# Exploring a nanobody interface with a pyridoxamine 5'-phosphate oxidase domain protein

The target is a pyridoxamine 5'-phosphate oxidase N-terminal domain-containing protein from the Microgenomates group.

Target sequence: MTDTKDLQTSSDNKVTMAELKEVVLDTLRDGIVVNIATTRDNQPWVAAMIYVYDQDFNLYWLTRETTRHSEEIADNPKVAANITAVQENGKARQLQITGEAHLCEDQEISVQIEEKYHERHKEFKNKTLEELAVEVKRYKLYKLETDKIFVTHEALWGHERLEYTP

Starting nanobody, numbered sequentially like the target: QVQLQESGGGLVQPGGSLRLSCAASGSLALYYLAGWYRQPPGKQREWVATIITKGDTAYADSVKGRFAISRDNAKNTVYLQMNDLKPEDTAVYYCNAASFNAESWGQGTQVTVSS

Predicted starting complex, target first:
Amino acid sequence: MTDTKDLQTSSDNKVTMAELKEVVLDTLRDGIVVNIATTRDNQPWVAAMIYVYDQDFNLYWLTRETTRHSEEIADNPKVAANITAVQENGKARQLQITGEAHLCEDQEISVQIEEKYHERHKEFKNKTLEELAVEVKRYKLYKLETDKIFVTHEALWGHERLEYTP
Amino acid sequence: QVQLQESGGGLVQPGGSLRLSCAASGSLALYYLAGWYRQPPGKQREWVATIITKGDTAYADSVKGRFAISRDNAKNTVYLQMNDLKPEDTAVYYCNAASFNAESWGQGTQVTVSS
């Protein structure tokens, strides 16, 4: 269903919520790496991970529980995320995301996300099933439950950040 | 986590066949990977075969062409058909089911290939 609520930019252009949603989905599809910001003792940290996403705009990544970002998430689940996709003309689309990150303990979601990882990675460097069988046992799946998304689309509305709440 | 129980092991002559079954106590569809490992006498456990939810398979070089893995998620069972068995296939065979946040192992079933 198309959102009817309009958004007004500083350049006086209107963007519907449906159009904004499509930009969010296109940017998620085109992005490869998410930068996740975590914090401990008022000190921010940032780590880059390859991600997948779901229909509710949640993000998922694989990492070891012993990494600094994973330990910080265990202490404080509030995180921020950034995804950037650069078009051929050099103009960027960006998502800045707030939410809470946790280990993903839902096995139905885990299987679906494992399938999405296999699909997204085939174009860069395919792992054999032998390699995958070893690696799946060493990593944990994390989920960012998305709260708010701020969207920049240089080609359409410059550097203004438009808020999309899923 | 599901509980896994292997069956179908035993004593067989060289060139013979066995079919191992691994029954899961719950939904095997919740595990992206299922597989078989084996531990020969006096050696470390080694990978034998893997099957993923959509049916793709992979095998260790030592068993390619002789072993076939399959899974039946409706019956929550993983199978290993072992043909043209050789003395070096003698081992305890372990069933494994795995996803990113869960792993389960069976207790093992002995396969002995001997004259």
């Amino acid at each position: 269903m198309t959102d009817t609520k309009d958004l007004q930019t500083s350049s006086d252009n209107k963007v519907t919520m449906a159009e904004l949603k499509e930009v969010v989905l296109d940017t998620l599809r085109d992005g490869i790496v998410v930068n996740i910001a975590t914090t401990r003792d008022n000190q921010p940290w940032v780590a880059a991970m390859i991600y997948v996403y779901d229909q509710d705009f949640n993000l998922y990544w694989l990492t070891r529980e012993t990494t600094r970002h994973s330990e910080e998430i265990a202490d404080n689940p509030k995180v921020a995320a950034n995804i950037t996709a650069v078009q051929e003309n050099g103009k960027a689309r960006q998502l800045q995301i707030t939410g809470e990150a946790h280990l993903c303990e839902d096995q139905e979601i885990s299987v679906q996300i494992e399938e999405k990882y296999h699909e997204r990675h085939k174009e860069f460097k395919n792992k054999t099933l032998e390699e995958l069988a070893v690696e799946v046992k060493r990593y944990k799946l994390y989920k960012l439950e998305t709260d708010k998304i701020f969207v920049t689309h240089e080609a359409l509305w410059g550097h203004e950040r438009l808020e999309y709440t899923p | 986590q599901v509980q896994l129980q292997e069956s179908g092991g035993g004593l067989v002559q060289p060139g013979g066949s066995l079919r191992l079954s691994c029954a899961a106590s719950g939904s095997l569809a919740l595990y992206y990977l299922a597989g078989w490992y084996r531990q020969p006498p006096g050696k470390q456990r080694e990978w034998v075969a893997t099957i993923i939810t959509k049916g793709d398979t992979a095998y260790a070089d030592s068993v390619k062409g002789r072993f076939a893995i399959s899974r039946d998620n409706a019956k929550n069972t993983v199978y290993l058909q072992m043909n043209d068995l050789k003395p070096e296939d003698t081992a305890v065979y372990y069933c494994n089911a795995a996803s990113f946040n869960a792993e389960s192992w069976g207790q093992g079933t002995q396969v002995t290939v001997s004259s």

All structures and binding effects here are computed predictions, not experimental measurements.

## Mutant 1: positions 54, 98 and 100

Carrying K to R at position 54, A to G at 98 and F to L at 100, the binder is predicted to bind about as well as the starting design, which remains the running best.

In CDR2, R54 gains a salt bridge to target E119. In CDR3, G98 gives up alanine's faint contact with target V136 and K137, while L100 keeps phenylalanine's packing against target L62, E114, V136 and L141. Small gains and losses may cancel.

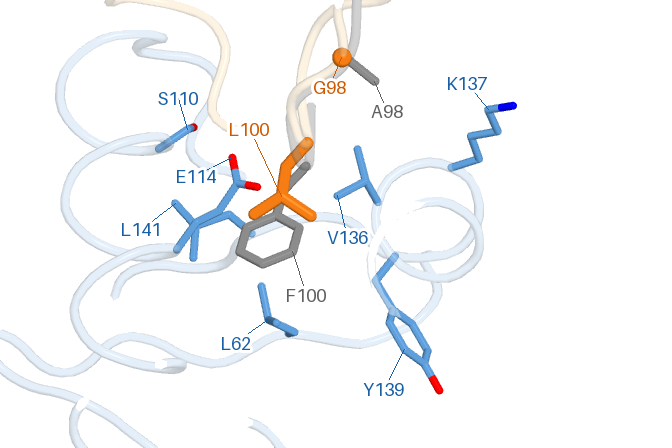
F to L at 100 and A to G at 98 near target L62, E114 and V136, with old side chains gray, new ones orange and target residues blue. In every panel, a dashed line is a polar contact in that particular model; the text counts only contacts that most of the models share.

## Mutant 2: position 33

With L to Y at position 33, affinity is predicted to rise sharply, making this the running best.

This CDR1 leucine packs against A133 and V136 on a target helix. Tyrosine keeps that contact, extends it to target L132 and hydrogen bonds to target H118. The larger ring probably covers the hydrophobic patch more fully.

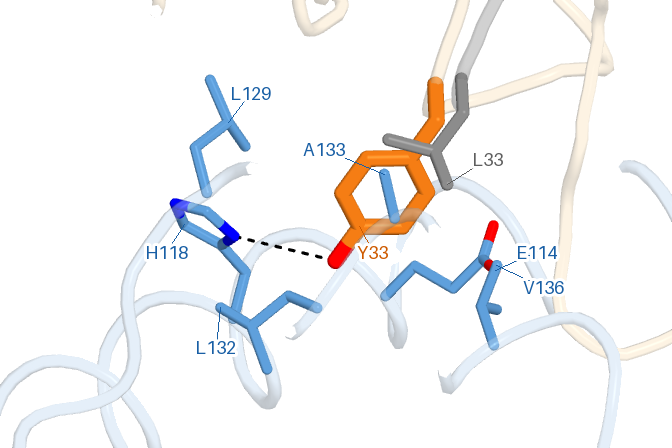
L to Y at 33 near target H118, L132, A133 and V136.

## Mutant 3: positions 34, 98 and 100

Change A to V at position 34, A to V at 98 and F to R at 100, and predicted recognition improves greatly. All three mutations join the running best.

V34, like the alanine before it, makes no lasting target contact. V98 settles against target A133, V136 and K137, where alanine only grazed V136. R100 trades phenylalanine's packing on target Y117 and L141 for a salt bridge to target E114 and hydrogen bonds to the backbone of target V136 and Y139. Arginine suits a site offering both an acid and backbone oxygens, though the credit cannot be divided among the mutations.

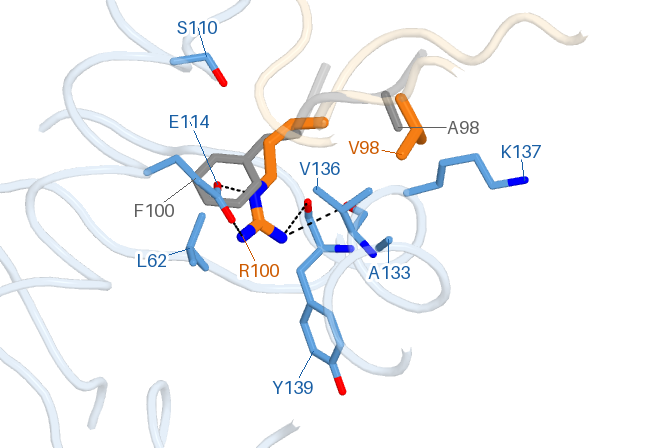
F to R at 100 and A to V at 98 near target E114, V136, K137 and Y139.

## Mutant 4: position 33

Carrying Y to F at position 33, the binder is expected to bind much like the running best, which stays unchanged.

In the running best, Y33 hydrogen bonds to target E114 and H118. Phenylalanine loses those bonds but still packs on target E114, L132, A133 and V136. This suggests that the ring matters more than the hydroxyl.

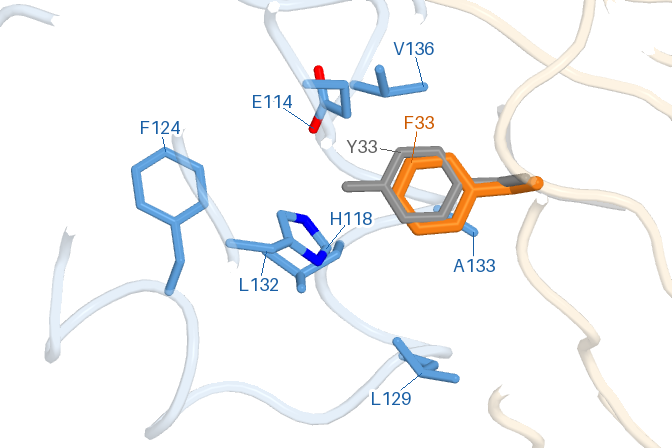
Y to F at 33 near target E114, H118, L132 and V136.

## Mutant 5: position 32

With Y to W at position 32, predicted affinity falls, and tyrosine stays.

Y32 in CDR1 lies along target helix residues V111, E114, E115 and H118. Tryptophan keeps these neighbours and adds a hydrogen bond to H118, while binder K54 loses touch with target E115. The contacts don't clearly explain the decline.

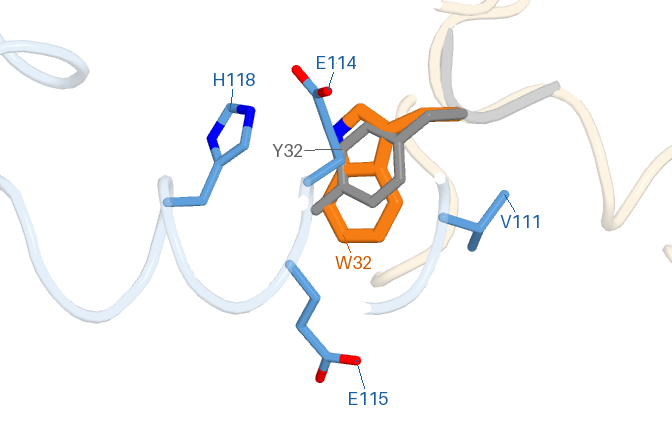
Y to W at 32 near target V111, E114, E115 and H118.

## Mutant 6: position 98

Change V to Y at position 98, and predicted recognition deteriorates badly, so valine is kept.

Tyrosine still touches target V136 and K137, but both it and binder Y33 lose contact with target A133. The ring may be too bulky here, easing the binder off the hydrophobic patch.

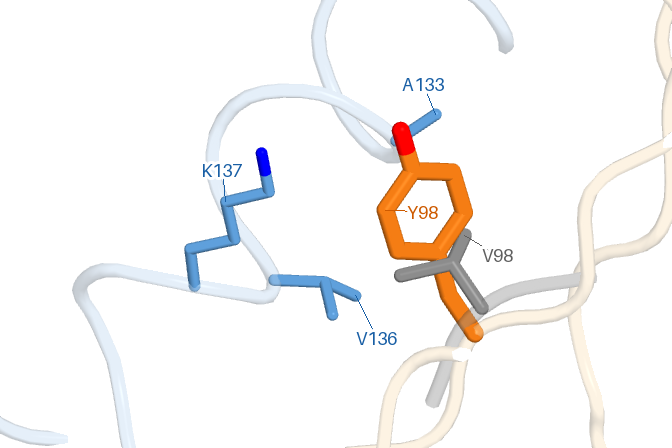
V to Y at 98 near target A133, V136 and K137.

## Mutant 7: positions 98, 100 and 103

Carrying V to A at position 98, R to F at 100 and E to D at 103, the binder is predicted to bind far worse than the running best. None is kept.

A98 only brushes the surface that valine covered. F100 packs broadly, including against target I113, Y117 and L141, but cannot supply arginine's salt bridge or side-chain hydrogen bonds. The shorter D103 in CDR3 loses glutamate's salt bridge to target K137. Any of these losses could contribute.

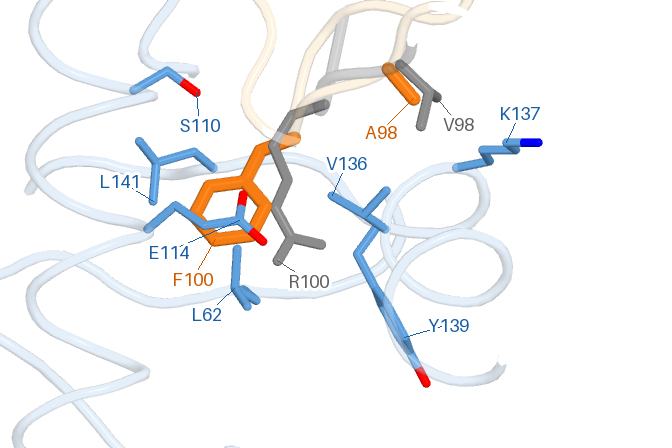
R to F at 100 and V to A at 98 near target L62, E114, V136 and K137.

## Mutant 8: position 32

With Y to L at position 32, computed affinity drops steeply, and the mutation is discarded.

Leucine retains target V111 and E114 and picks up V136, but no longer reaches E115 or H118. A new salt bridge from binder K54 to target E119 does not make up the difference. Since tryptophan also falls short, tyrosine's size and shape seem well matched to this helix.

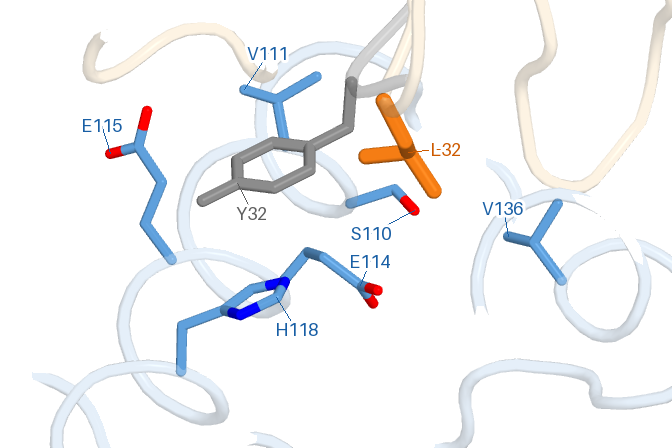
Y to L at 32 near target V111, E114, E115 and H118.

## Mutant 9: positions 30, 33 and 53

Change L to P at position 30, Y to R at 33 and T to Y at 53, and predicted recognition deteriorates severely. The running best stands.

The mutant has no reliable modelled placement, so its contacts are unknown. Beforehand, L30 rests on target Q107 and E108, Y33 covers the hydrophobic patch, and T53 touches target V111. Proline could distort CDR1, arginine could bury a charge, or tyrosine could crowd the helix.

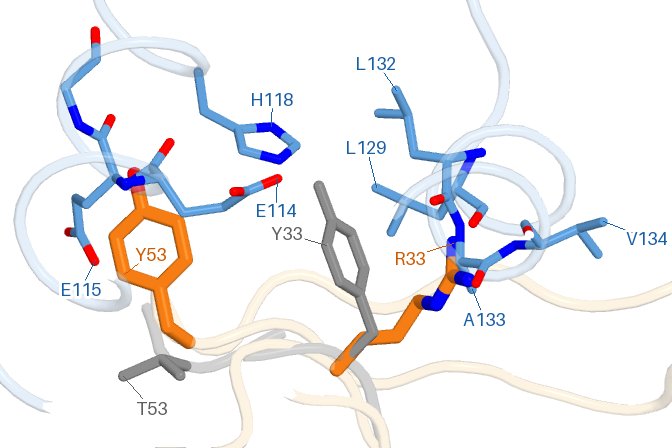
Y to R at 33 and T to Y at 53, laid onto the earlier design's pose near target E114, E115, H118 and L132.

## Mutant 10: positions 33, 52 and 98

Carrying Y to N at position 33, I to V at 52 and V to D at 98, the binder is expected to bind much worse than the running best and is set aside.

N33 only skims target E114 and A133. V52 keeps isoleucine's contact with target L129. D98 forms a salt bridge to target K137 but abandons valine's packing. Most likely, the small polar side chains leave the hydrophobic patch poorly covered.

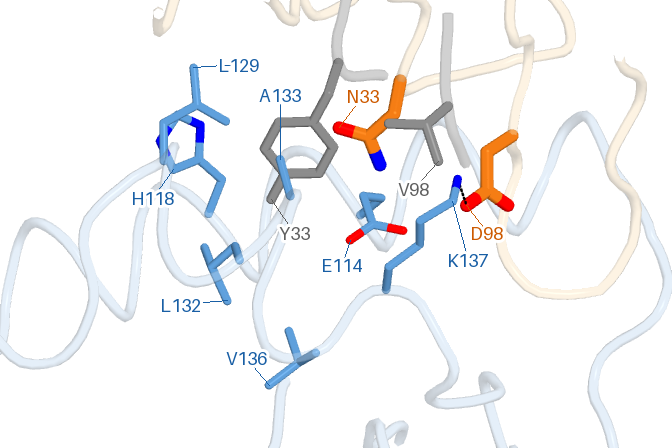
Y to N at 33 and V to D at 98 near target L132, A133, V136 and K137.

## Mutant 11: positions 31, 50 and 99

With Y to T at position 31, T to E at 50 and S to P at 99, predicted affinity plunges. None is carried forward.

Again the binder cannot be placed with confidence. In the running best, Y31 grazes target V111, T50 sits against target L129, and S99 hydrogen bonds to target Q107. Glutamate may be unwelcome beside that leucine and the acidic target E130, and proline may strain CDR3, but the cause is unresolved.

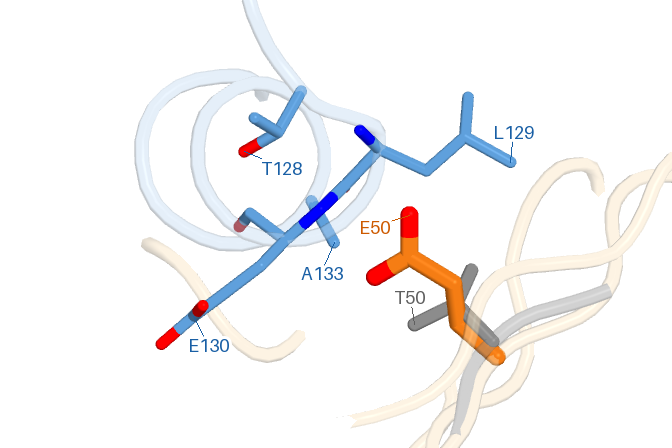
T to E at 50, laid onto the earlier design's pose near target L129, E130 and A133.

## Mutant 12: positions 54, 99 and 102

Change K to R at position 54, S to D at 99 and A to S at 102, and predicted recognition improves. This becomes the running best.

Where lysine only rests against target E115, R54 adds a salt bridge. D99 hydrogen bonds to target S110 in place of serine's partner Q107, and binder L30 regains a backbone hydrogen bond to Q107. S102, like alanine, makes only glancing contact. The salt bridge plausibly helps, but R54 also appears in mutant 1 without a net gain and is never tested alone.

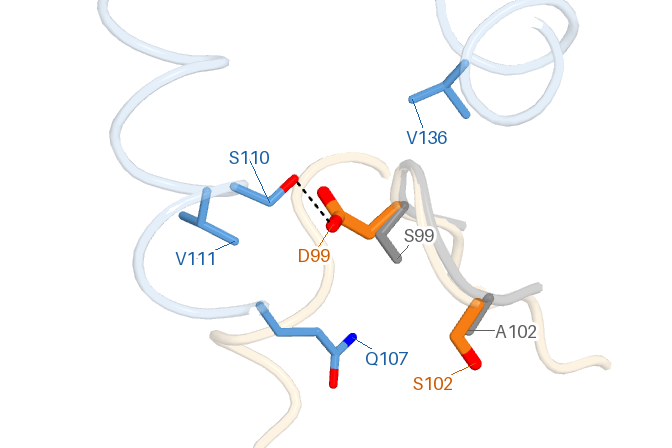
S to D at 99 and A to S at 102 near target Q107, S110 and V111.

## Mutant 13: positions 52, 57 and 58

Carrying I to Y at position 52, T to I at 57 and A to M at 58, the binder is predicted to bind far worse than the running best, which is retained.

No dependable pose emerges. In the running best, these CDR2 residues gather around target L129: I52 and A58 pack against it, T57 grazes it, and I52 also meets target H118. Enlarging them together may overfill the space.

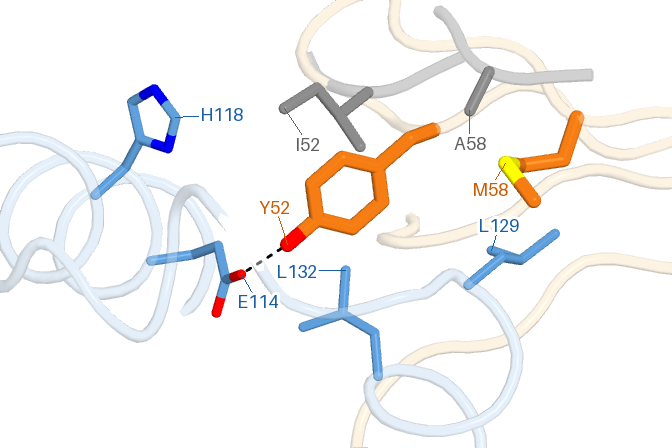
I to Y at 52 and A to M at 58, laid onto the earlier design's pose near target H118, L129 and L132.

## Mutant 14: positions 33, 56 and 100

With Y to F at position 33, D to I at 56 and R to F at 100, expected affinity falls sharply, and the mutant is dropped.

F33 keeps the hydrophobic patch but loses target E114 and H118. I56, like aspartate, hardly reaches target L129. F100 replaces arginine's polar network with packing alone. Because F33 is tolerated by itself in mutant 4, losing R100 is the leading suspect.

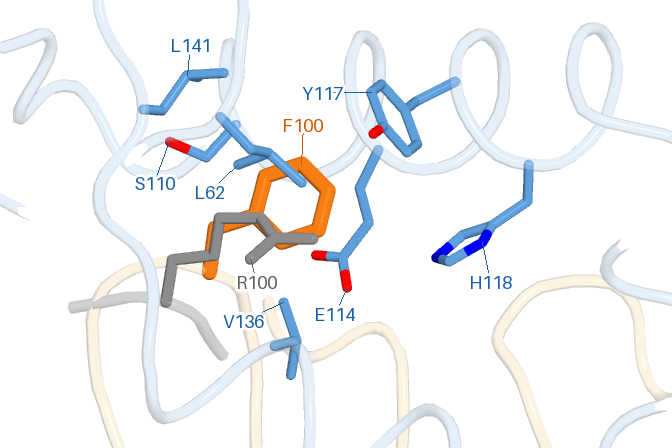
R to F at 100 near target L62, E114, V136 and L141.

## Mutant 15: positions 54, 56 and 103

Change R to H at position 54, D to F at 56 and E to W at 103, and predicted recognition deteriorates greatly. The running best is unchanged.

H54 still touches target E115, and W103 packs on target V134 and K137, but the salt bridges to E115 and K137 are gone. F56 gains packing on target L129. The added aromatic contact apparently cannot replace the charge pairs.

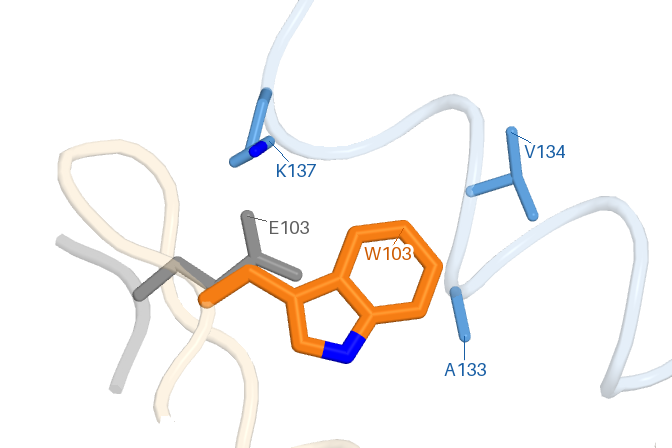
E to W at 103 near target A133, V134 and K137.

## What this target wants

The overall best is mutant 12, with a confidently modelled interface and far stronger predicted binding than the start. It accumulates Y33, V34, R54, V98, D99, R100 and S102.

Final sequence: QVQLQESGGGLVQPGGSLRLSCAASGSLALYYYVGWYRQPPGKQREWVATIITRGDTAYADSVKGRFAISRDNAKNTVYLQMNDLKPEDTAVYYCNAVDRNSESWGQGTQVTVSS

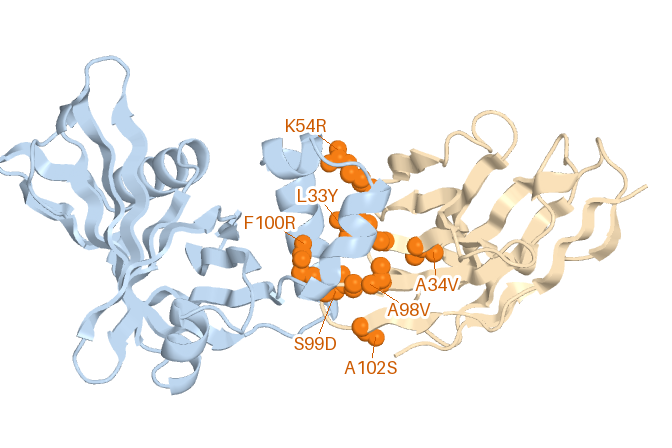
The final complex, with the target pale blue, the binder pale orange and side chains that differ from the start as orange spheres.

The predictions favor an aromatic ring at binder position 33 and a compact hydrophobic side chain such as valine at 98, together covering the target patch of L132, A133 and V136. At 32 they favor tyrosine over tryptophan or leucine, lying along the target helix from V111 to H118.

Around that core they favor complementary charges: binder R100 for target E114 and nearby backbone, R54 for target E115, and E103 for target K137. This evidence comes from combined mutations, so the individual contributions are uncertain.

They argue against a bulky ring at 98, small polar residues over the hydrophobic patch, and swapping salt bridges for aromatic packing. More tentatively, they discourage prolines at 30 or 99 and crowding target L129 with larger or charged side chains at binder positions 50, 52 and 58.